The binder covers a patch of β-strands on a putative sigma-54 modulation protein from Vibrio caribbeanicus. Part of this surface is hydrophobic, and the rest carries small polar side chains, amides and charges.

Target sequence: MKINITGKNIEVTSAIRTHIESKFKKLEKWQADIISCQTSFCEEPNKQKKFEAIITVPKGQLFASAVNDDLYIAVNEVEQKLERQLNKLRHKPEARRTDKPELFEETE

Starting binder, an 80-residue minibinder: SGLSEEEQLIYEFLQRMAADLQEQIRELKRKIRRFERKNPGGNASREEERMYRMLKRQYREAKENLAEVRAQIAAYEALQ

The two are predicted to dock like this:
Amino acid sequence: MKINITGKNIEVTSAIRTHIESKFKKLEKWQADIISCQTSFCEEPNKQKKFEAIITVPKGQLFASAVNDDLYIAVNEVEQKLERQLNKLRHKPEARRTDKPELFEETE
Amino acid sequence: SGLSEEEQLIYEFLQRMAADLQEQIRELKRKIRRFERKNPGGNASREEERMYRMLKRQYREAKENLAEVRAQIAAYEALQ
């Protein structure tokens, strides 16, 4: 899995890089064929840290973002959001708890 | 009929990333040119040469990443 990390107005230290790589490696638990990850972080005007990521899988791309005072927390939040999306993609939307028949769900 | 809400977010993120990478590439190019003007005869110290090689590697990596991001942007534009 290739992970590209771009920092804007924040230095990409080895500590930040290791944290991102460690967290995103856990996504392979849900999807073995993650093709690539594009990640970006920056500091917002109010000292908030924004972290955004796209992961590319055979069936498409998934996106998540988070803002937090602590960049490490923002990275964790993005990873958790992507994990939920990957889990949903892997198990198909039937697990979305619709009260309707499967046919009706498809027509929505 | 255009991009979904999720696809639009991805498209906009890729556009921002491409712009940021272009700026980064310009900055790296400027630093590399400055080094080359300062050391035309190869009189740089060992540490200065390591810095130069690091800048060139970072420049190459940024260009490769930008090319990948642009390919993804083009894919989204083809859907519109």
């Amino acid at each position: 899995m290739k992970i590209n990390i771009t920092g804007k107005n924040i230095e990409v230290t080895s500590a930040i890089r290791t944290h991102i790589e460690s967290k995103f490696k856990k996504l392979e638990k849900w999807q073995a064929d993650i093709i690539s990850c594009q990640t970006s972080f920056c500091e917002e005007p109010n000292k908030q840290k924004k972290f955004e990521a796209i992961i590319t899988v055979p069936k498409g791309q998934l996106f998540a973002s988070a803002v937090n005072d602590d960049l490490y927390i923002a990275v964790n939040e993005v990873e958790q959001k992507l994990e939920r999306q990957l889990n949903k993609l892997r198990h198909k939307p039937e697990a979305r708890r619709t009260d309707k028949p499967e046919l009706f769900e498809e027509t929505e | 009929s255009g991009l979904s809400e999720e696809e639009q977010l991805i498209y906009e993120f890729l556009q921002r990333m491409a712009a940021d990478l272009q700026e980064q590439i310009r900055e790296l190019k400027r630093k590399i040119r400055r080094f080359e003007r300062k050391n035309p005869g190869g009189n740089a110290s060992r540490e200065e040469e390591r810095m130069y090689r690091m800048l060139k590697r970072q420049y190459r990596e940024a260009k490769e990443n930008l090319a990948e991001v642009r390919a993804q942007i083009a894919a989204y534009e083809a859907l519109q």

The binder's first helix lays Ile10, Phe13 and Leu14 against target Ile54 and reaches target Lys8 with Asp20. Its second helix offers polar groups to target Lys2, Asn4, Gln38 and Gln61. All structures and outcomes here are computer predictions, with nothing measured in a lab. Every swap is in the binder, and each mutant is compared with the baseline, the best design up to that point.

## Mutant 1: Glu68 and Gln72

Glu68→Gln and Gln72→Arg alter the second helix. Glu68 forms a salt bridge with target Lys2 and a hydrogen bond with target Asn4, while Gln72 hydrogen-bonds to target Gln61.

The mutant ranks far lower, with no reliable pose. Removing an acid and adding a base near a target lysine may be unfavorable, but the two effects cannot be separated.

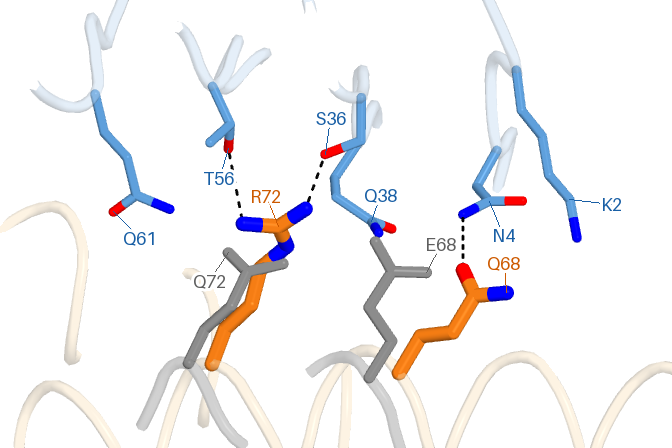
Glu68→Gln and Gln72→Arg near target Lys2, Asn4 and Gln61, with old side chains gray, new ones orange and target residues blue. Each close-up shows one of several predicted models, with close polar atoms joined by dashes; the discussion ignores those that don't recur across predictions.

## Mutant 2: Leu14 and Asn65

Leu14→His replaces a contact with target Ile54, and Asn65→Tyr replaces hydrogen bonds to target Asn4 and Gln38.

The ranking is about the same, and the baseline stays. Both new residues hydrogen-bond to target Gln38, and Tyr65 packs against it and Asn4. The binder also shifts, and Glu68 loses its bond to target Asn4, so gains and losses may cancel.

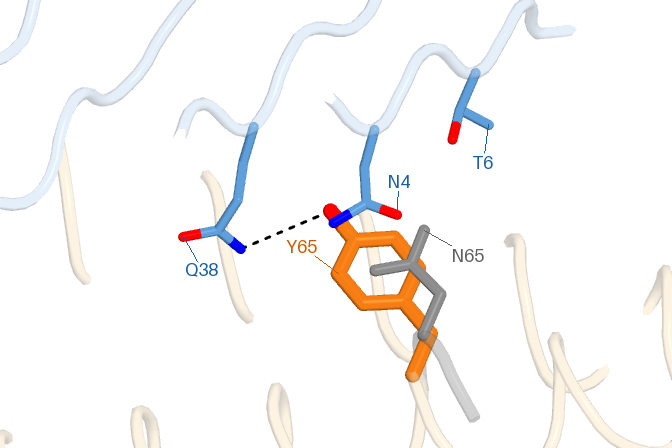
Asn65→Tyr with target Asn4, Thr6 and Gln38.

## Mutant 3: Leu14 and Gln24

Leu14→Tyr comes with Gln24→Leu. Leu14 rests on target Ile54, whereas Gln24 has no lasting contact with the target.

This mutant ranks better, and both swaps enter the baseline. Tyr14 still covers Ile54 but also reaches target Gln61, packing and hydrogen-bonding there. Leu24 makes no steady contact, so the ring's longer reach is the likelier explanation, though neither swap is tested alone.

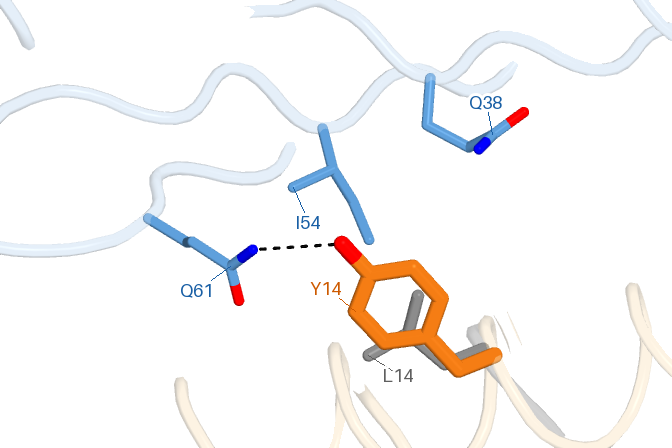
Leu14→Tyr with target Gln38, Ile54 and Gln61.

## Mutant 4: Ile10 and Tyr14

Ile10→Thr shrinks a residue touching target Ile54, Gln61 and Phe63. Tyr14→Phe removes the hydroxyl that bonds to Gln61.

The modelled interaction gets much weaker. Phe14 keeps the ring's packing, but Thr10 touches only target Ile54. Poorer cover of the hydrophobic patch, the missing hydrogen bond, or both could be responsible.

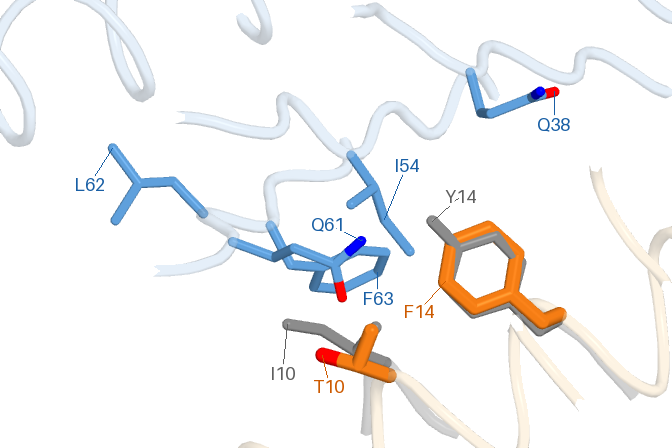
Tyr14→Phe and Ile10→Thr with target Ile54, Gln61 and Phe63.

## Mutant 5: Asp20 and Asn65

Asp20→Thr takes away a salt bridge to target Lys8. Asn65→Phe replaces an amide that, in this baseline, hydrogen-bonds to target Asn4, Thr6 and Gln38.

The pair ranks far worse, and the binder cannot be placed with confidence. Several polar links go at once, and this baseline apparently cannot make up for them.

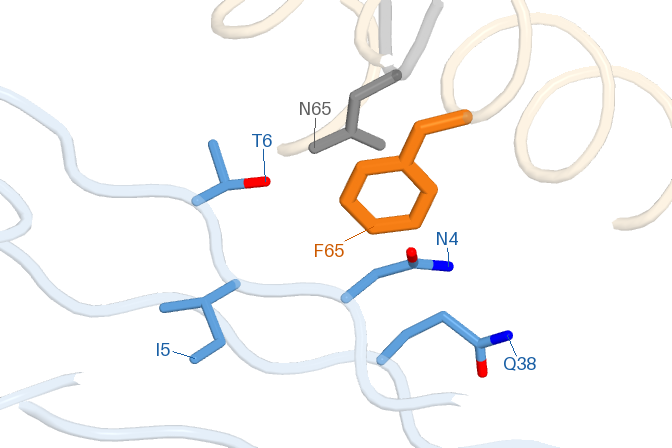
Asn65→Phe with target Asn4, Ile5, Thr6 and Gln38.

## Mutant 6: Asn65

Asn65→Gln lengthens by one carbon the side chain that bonds to target Asn4, Thr6 and Gln38.

On its own, this swap ranks far lower. Gln65 still packs on Asn4 but hydrogen-bonds only to Gln38, and binder Glu68 loses its bond to Asn4 too. Hydrogen bonds need precise geometry, and the longer arm probably carries the amide out of position.

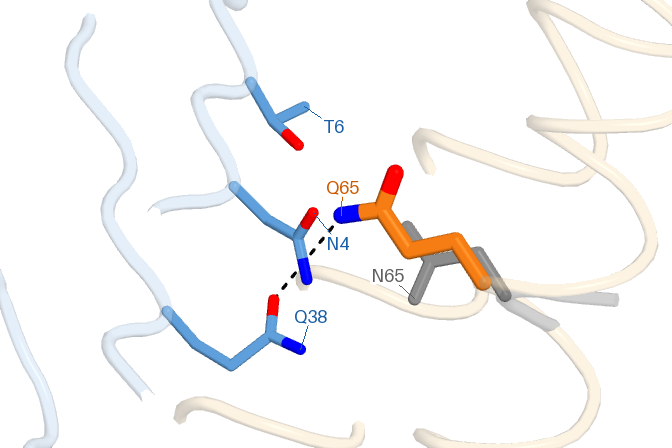
Asn65→Gln with target Asn4, Thr6 and Gln38, the old binder laid onto the new pose.

## Mutant 7: Phe13 and Glu61

Phe13→Met replaces a ring lying on target Ser40, Glu52, Ile54 and Phe63. Glu61→Lys reverses a binder charge that only grazes target Arg17.

The mutant ranks worse. Met13 trades target Ser40 for Ala53 and keeps the other contacts, while Lys61 finds no steady partner. The contacts give no clear explanation.

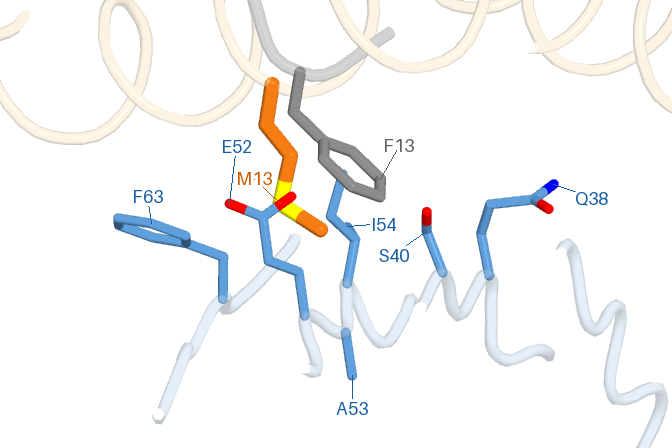
Phe13→Met with target Ser40, Glu52, Ala53, Ile54 and Phe63.

## Mutant 8: Asp20 and Asn65

Asp20→Thr is paired here with Asn65→His. Asp20 pairs with target Lys8, and Asn65 bonds to target Asn4, Thr6 and Gln38.

The modelled interaction gets weaker. Thr20 packs on Thr6 and Lys8 but has no charge to offer. His65 keeps the bonds to Thr6 and Gln38 and merely packs on Asn4. Either lost polar link could contribute.

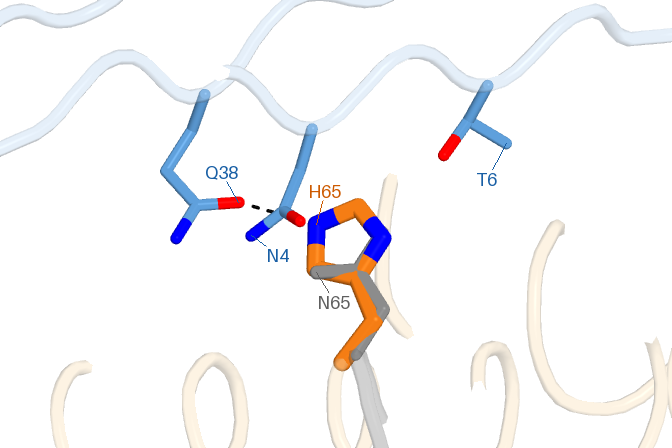
Asn65→His with target Asn4, Thr6 and Gln38.

## Mutant 9: Phe13 and Leu21

Phe13→Tyr adds a hydroxyl to the ring on target Ser40, Glu52, Ile54 and Phe63. Leu21→Thr shortens a residue resting on target Thr6.

The result ranks far lower. Tyr13 keeps its packing and gains hydrogen bonds to Ser40, including its backbone, while Thr21 loses touch with the target. The cost may lie in that lost contact or in crowding at position 13. Extra hydrogen bonds do not guarantee a better ranking.

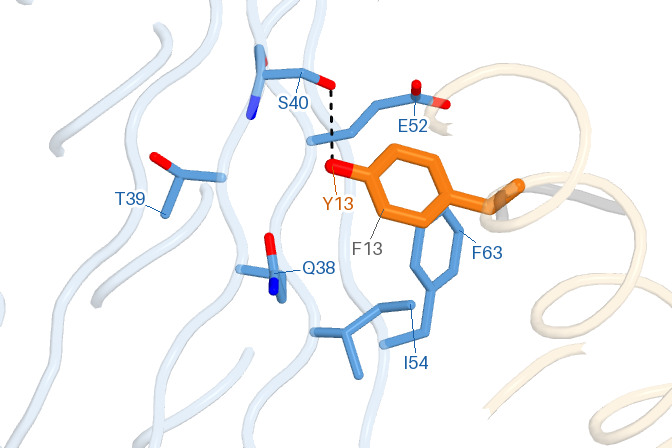
Phe13→Tyr with target Ser40, Glu52, Ile54 and Phe63.

## Mutant 10: Phe13

Phe13→Ala cuts the side chain back to a methyl group, removing the ring from target Ser40, Glu52, Ile54 and Phe63.

The mutant ranks higher and becomes the baseline. Ala13 touches only Phe63, but other binder residues gain: Tyr14 packs on target Gln38, Met17 reaches target Ile54, and Glu23 forms a salt bridge with target Lys8. The bulky ring may have kept the helix from settling onto the sheet.

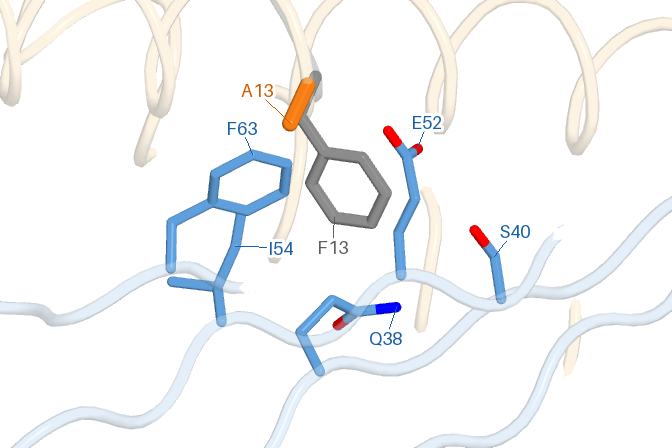
Phe13→Ala with target Ser40, Glu52, Ile54 and Phe63.

## Mutant 11: Ala62

Ala62→Gln extends a second-helix residue that has no regular contact with the target.

The ranking is essentially unchanged, so Ala62 stays. Gln62 only brushes target Ile5 and Thr6, probably too lightly to matter.

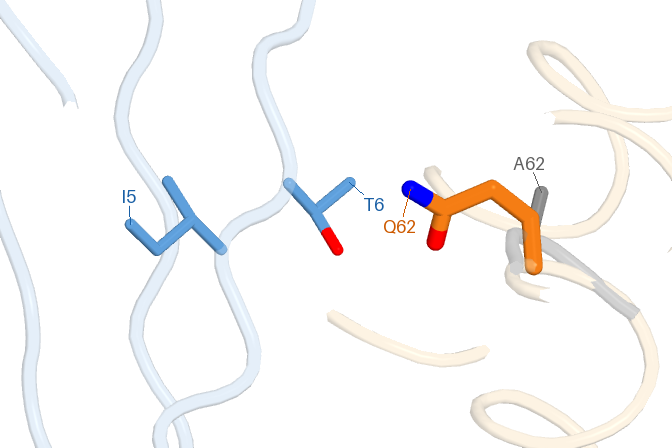
Ala62→Gln with target Ile5 and Thr6.

## Mutant 12: Tyr14 and Glu68

Tyr14→Ala removes the ring spanning target Gln38, Ile54 and Gln61. Glu68→Gln neutralizes the acid that links to target Lys2 and Asn4.

Together they make the modelled interaction much weaker. Ala14 scarcely reaches Ile54, and Gln68 hydrogen-bonds to Asn4 and Gln38 without the salt bridge. Both the lost packing and the lost charge are plausible causes.

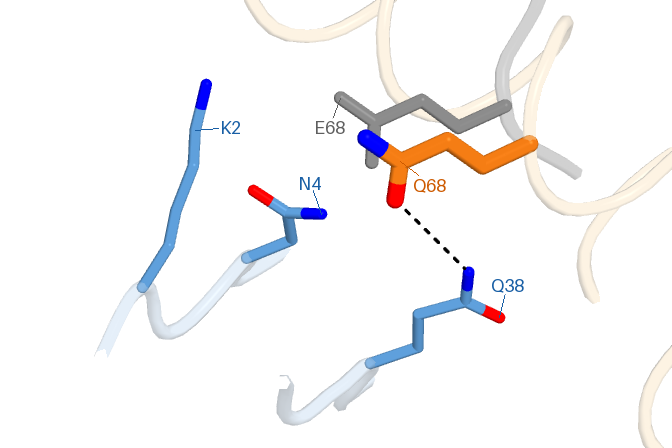
Glu68→Gln with target Lys2, Asn4 and Gln38.

## Mutant 13: Arg16 and Glu68

Arg16→Leu replaces a residue that pairs with target Glu52 while sitting near the like charge of target Lys50. Glu68→Leu replaces the partner of target Lys2 and Asn4.

This mutant ranks far worse and yields no dependable pose. Leucine can make neither salt bridge, and any relief from repulsion by Lys50 seems too small to compensate.

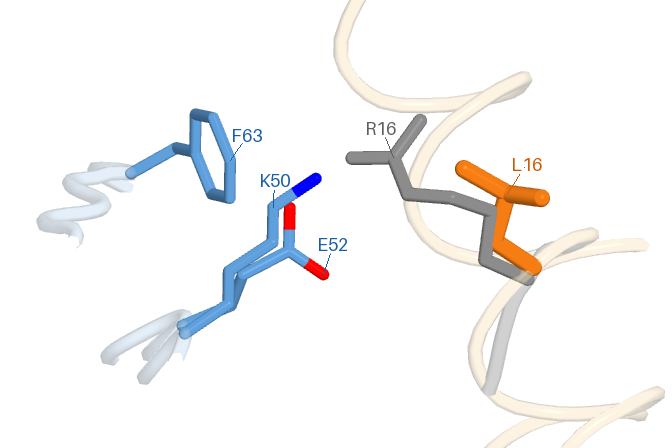
Arg16→Leu with target Lys50, Glu52 and Phe63, the mutant laid onto the earlier design's pose.

## Mutant 14: Met17 and Asn65

Met17→Thr shortens a side chain now stretched across target Gln38, Ser40, Glu52 and Ile54. Asn65→His changes the hydrogen-bonding partner of target Asn4, Thr6 and Gln38.

The mutant ranks far lower, and its placement is uncertain. Threonine probably cannot span methionine's footprint, but His65 also appeared in a lower-ranking mutant and may share the blame.

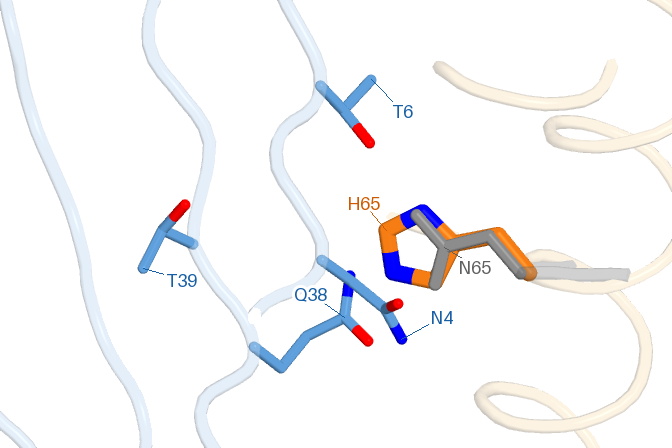
Asn65→His with target Asn4, Thr6 and Gln38, the mutant laid onto the earlier design's pose.

## Mutant 15: Tyr14

Tyr14→Phe, alone this time, removes the hydroxyl bonded to target Gln61 from a ring that also packs on target Gln38 and Ile54.

The ranking holds about level, and Tyr14 stays. Phe14 packs on the same residues, and binder Ala13 and Met17 gain contacts while Glu23 loses its salt bridge. The ring seems to matter more than the hydroxyl. That points toward Ile10→Thr as the costly swap in mutant 4, although the baseline has since changed.

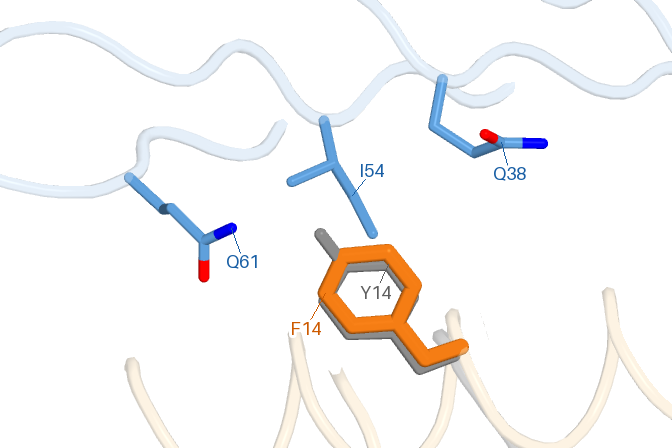
Tyr14→Phe with target Gln38, Ile54 and Gln61.

## Mutant 16: Asp20 and Asn65

Asp20→Thr and Asn65→Phe are now made on the baseline carrying Ala13. As before, Asp20 pairs with target Lys8, and Asn65 bonds to target Asn4, Thr6 and Gln38.

The modelled interaction gets stronger, and both swaps are carried forward. Phe65 lies across those three residues and target Ile5, Thr20 packs on Lys8, and binder Tyr14 gains a hydrogen bond to Gln38.

The same pair ranked far worse in mutant 5, whose baseline differed only in having Phe13. Perhaps Ala13 lets the binder sit so that the new ring fits, while Glu23 takes over pairing with target Lys8. A swap's effect can depend on the rest of the interface.

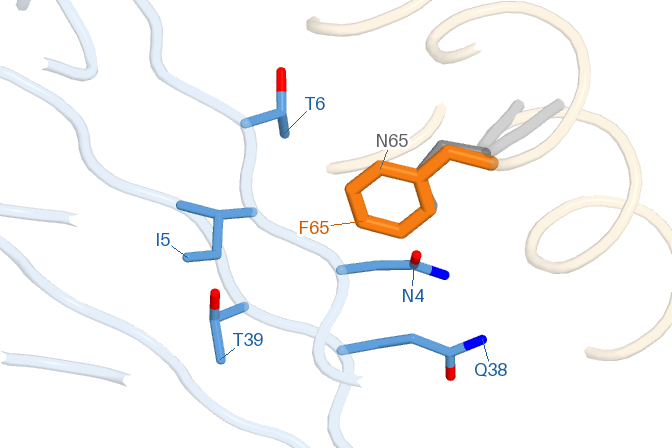
Asn65→Phe with target Asn4, Ile5, Thr6 and Gln38.

## Mutant 17: Tyr14 and Glu68

Tyr14→Val replaces a residue that packs on target Ile54 and Gln61 and bonds to target Gln38 and Gln61. Glu68→Ala removes the links to target Lys2 and Asn4.

The mutant ranks lower. Val14 only skims Ile54 and Ala68 only skims Gln38, while binder Gln72 moves its hydrogen bond from Gln61 to Gln38. Both replacements look too short, though their shares of the loss are unknown.

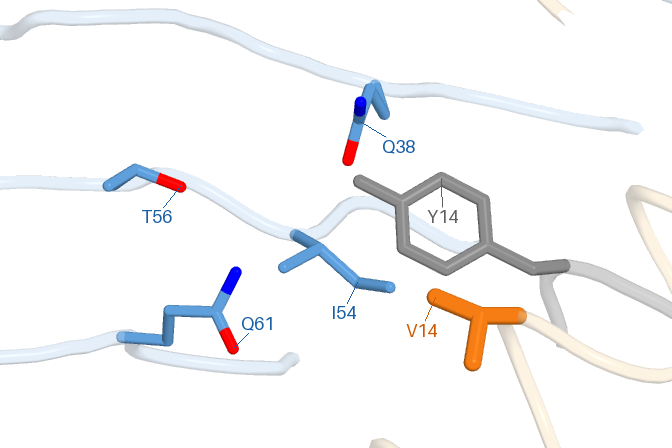
Tyr14→Val with target Gln38, Ile54 and Gln61.

## Mutant 18: Leu21

Leu21→Arg puts a long, charged side chain where leucine packs on target Thr6.

This swap ranks far worse. Arg21 hydrogen-bonds to the backbone of target Ile5, but binder Phe65 loses its packing on Ile5 and Thr6, and Tyr14 loses its bond to target Gln38. Arginine appears to disturb more than its new bond repays.

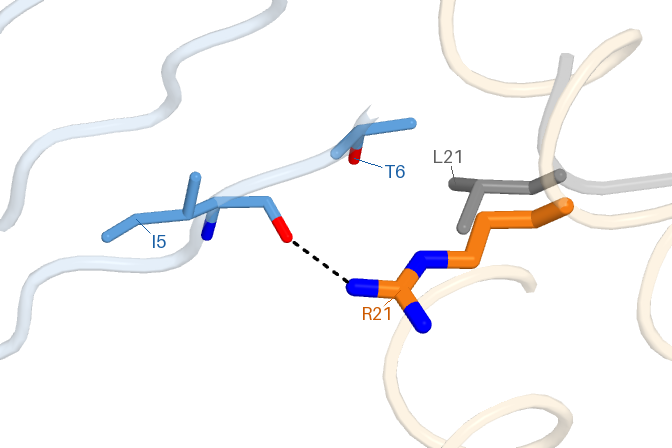
Leu21→Arg with target Ile5 and Thr6.

## What the target wants

The best design overall is mutant 16, which ranks far better than the start and has a confidently predicted interface. It carries Phe13→Ala, Leu14→Tyr, Asp20→Thr, Gln24→Leu and Asn65→Phe.

Final sequence: SGLSEEEQLIYEAYQRMAATLQELIRELKRKIRRFERKNPGGNASREEERMYRMLKRQYREAKEFLAEVRAQIAAYEALQ

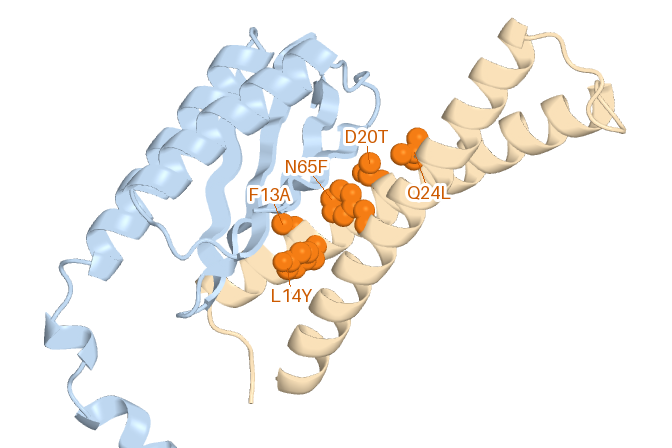
The final complex, with the target pale blue, the binder pale orange and the side chains that differ from the start as orange spheres.

The predictions favor hydrophobic cover around target Ile54 and Phe63, supplied by binder Ile10, a long Met17 and an aromatic ring at 14, whose hydroxyl looks optional. Between them, position 13 does best with a small side chain. Near target Thr6, they favor leucine at 21 and, once Ala13 is present, phenylalanine at 65 together with threonine at 20.

Around this packing, the favored design pairs binder Glu68 with target Lys2, Arg16 with target Glu52, and Glu23 with target Lys8, while binder Gln72 and Tyr76 hydrogen-bond to target Gln61. Every mutant lacking Glu68 ranks lower, although each also carries a second swap.

The predictions argue against arginine at 21 and, in the baseline where it was tried, glutamine at 65. With less certainty, since those swaps came in pairs, they also discourage shrinking positions 10, 14 or 17 and removing the charge at 16 or 68.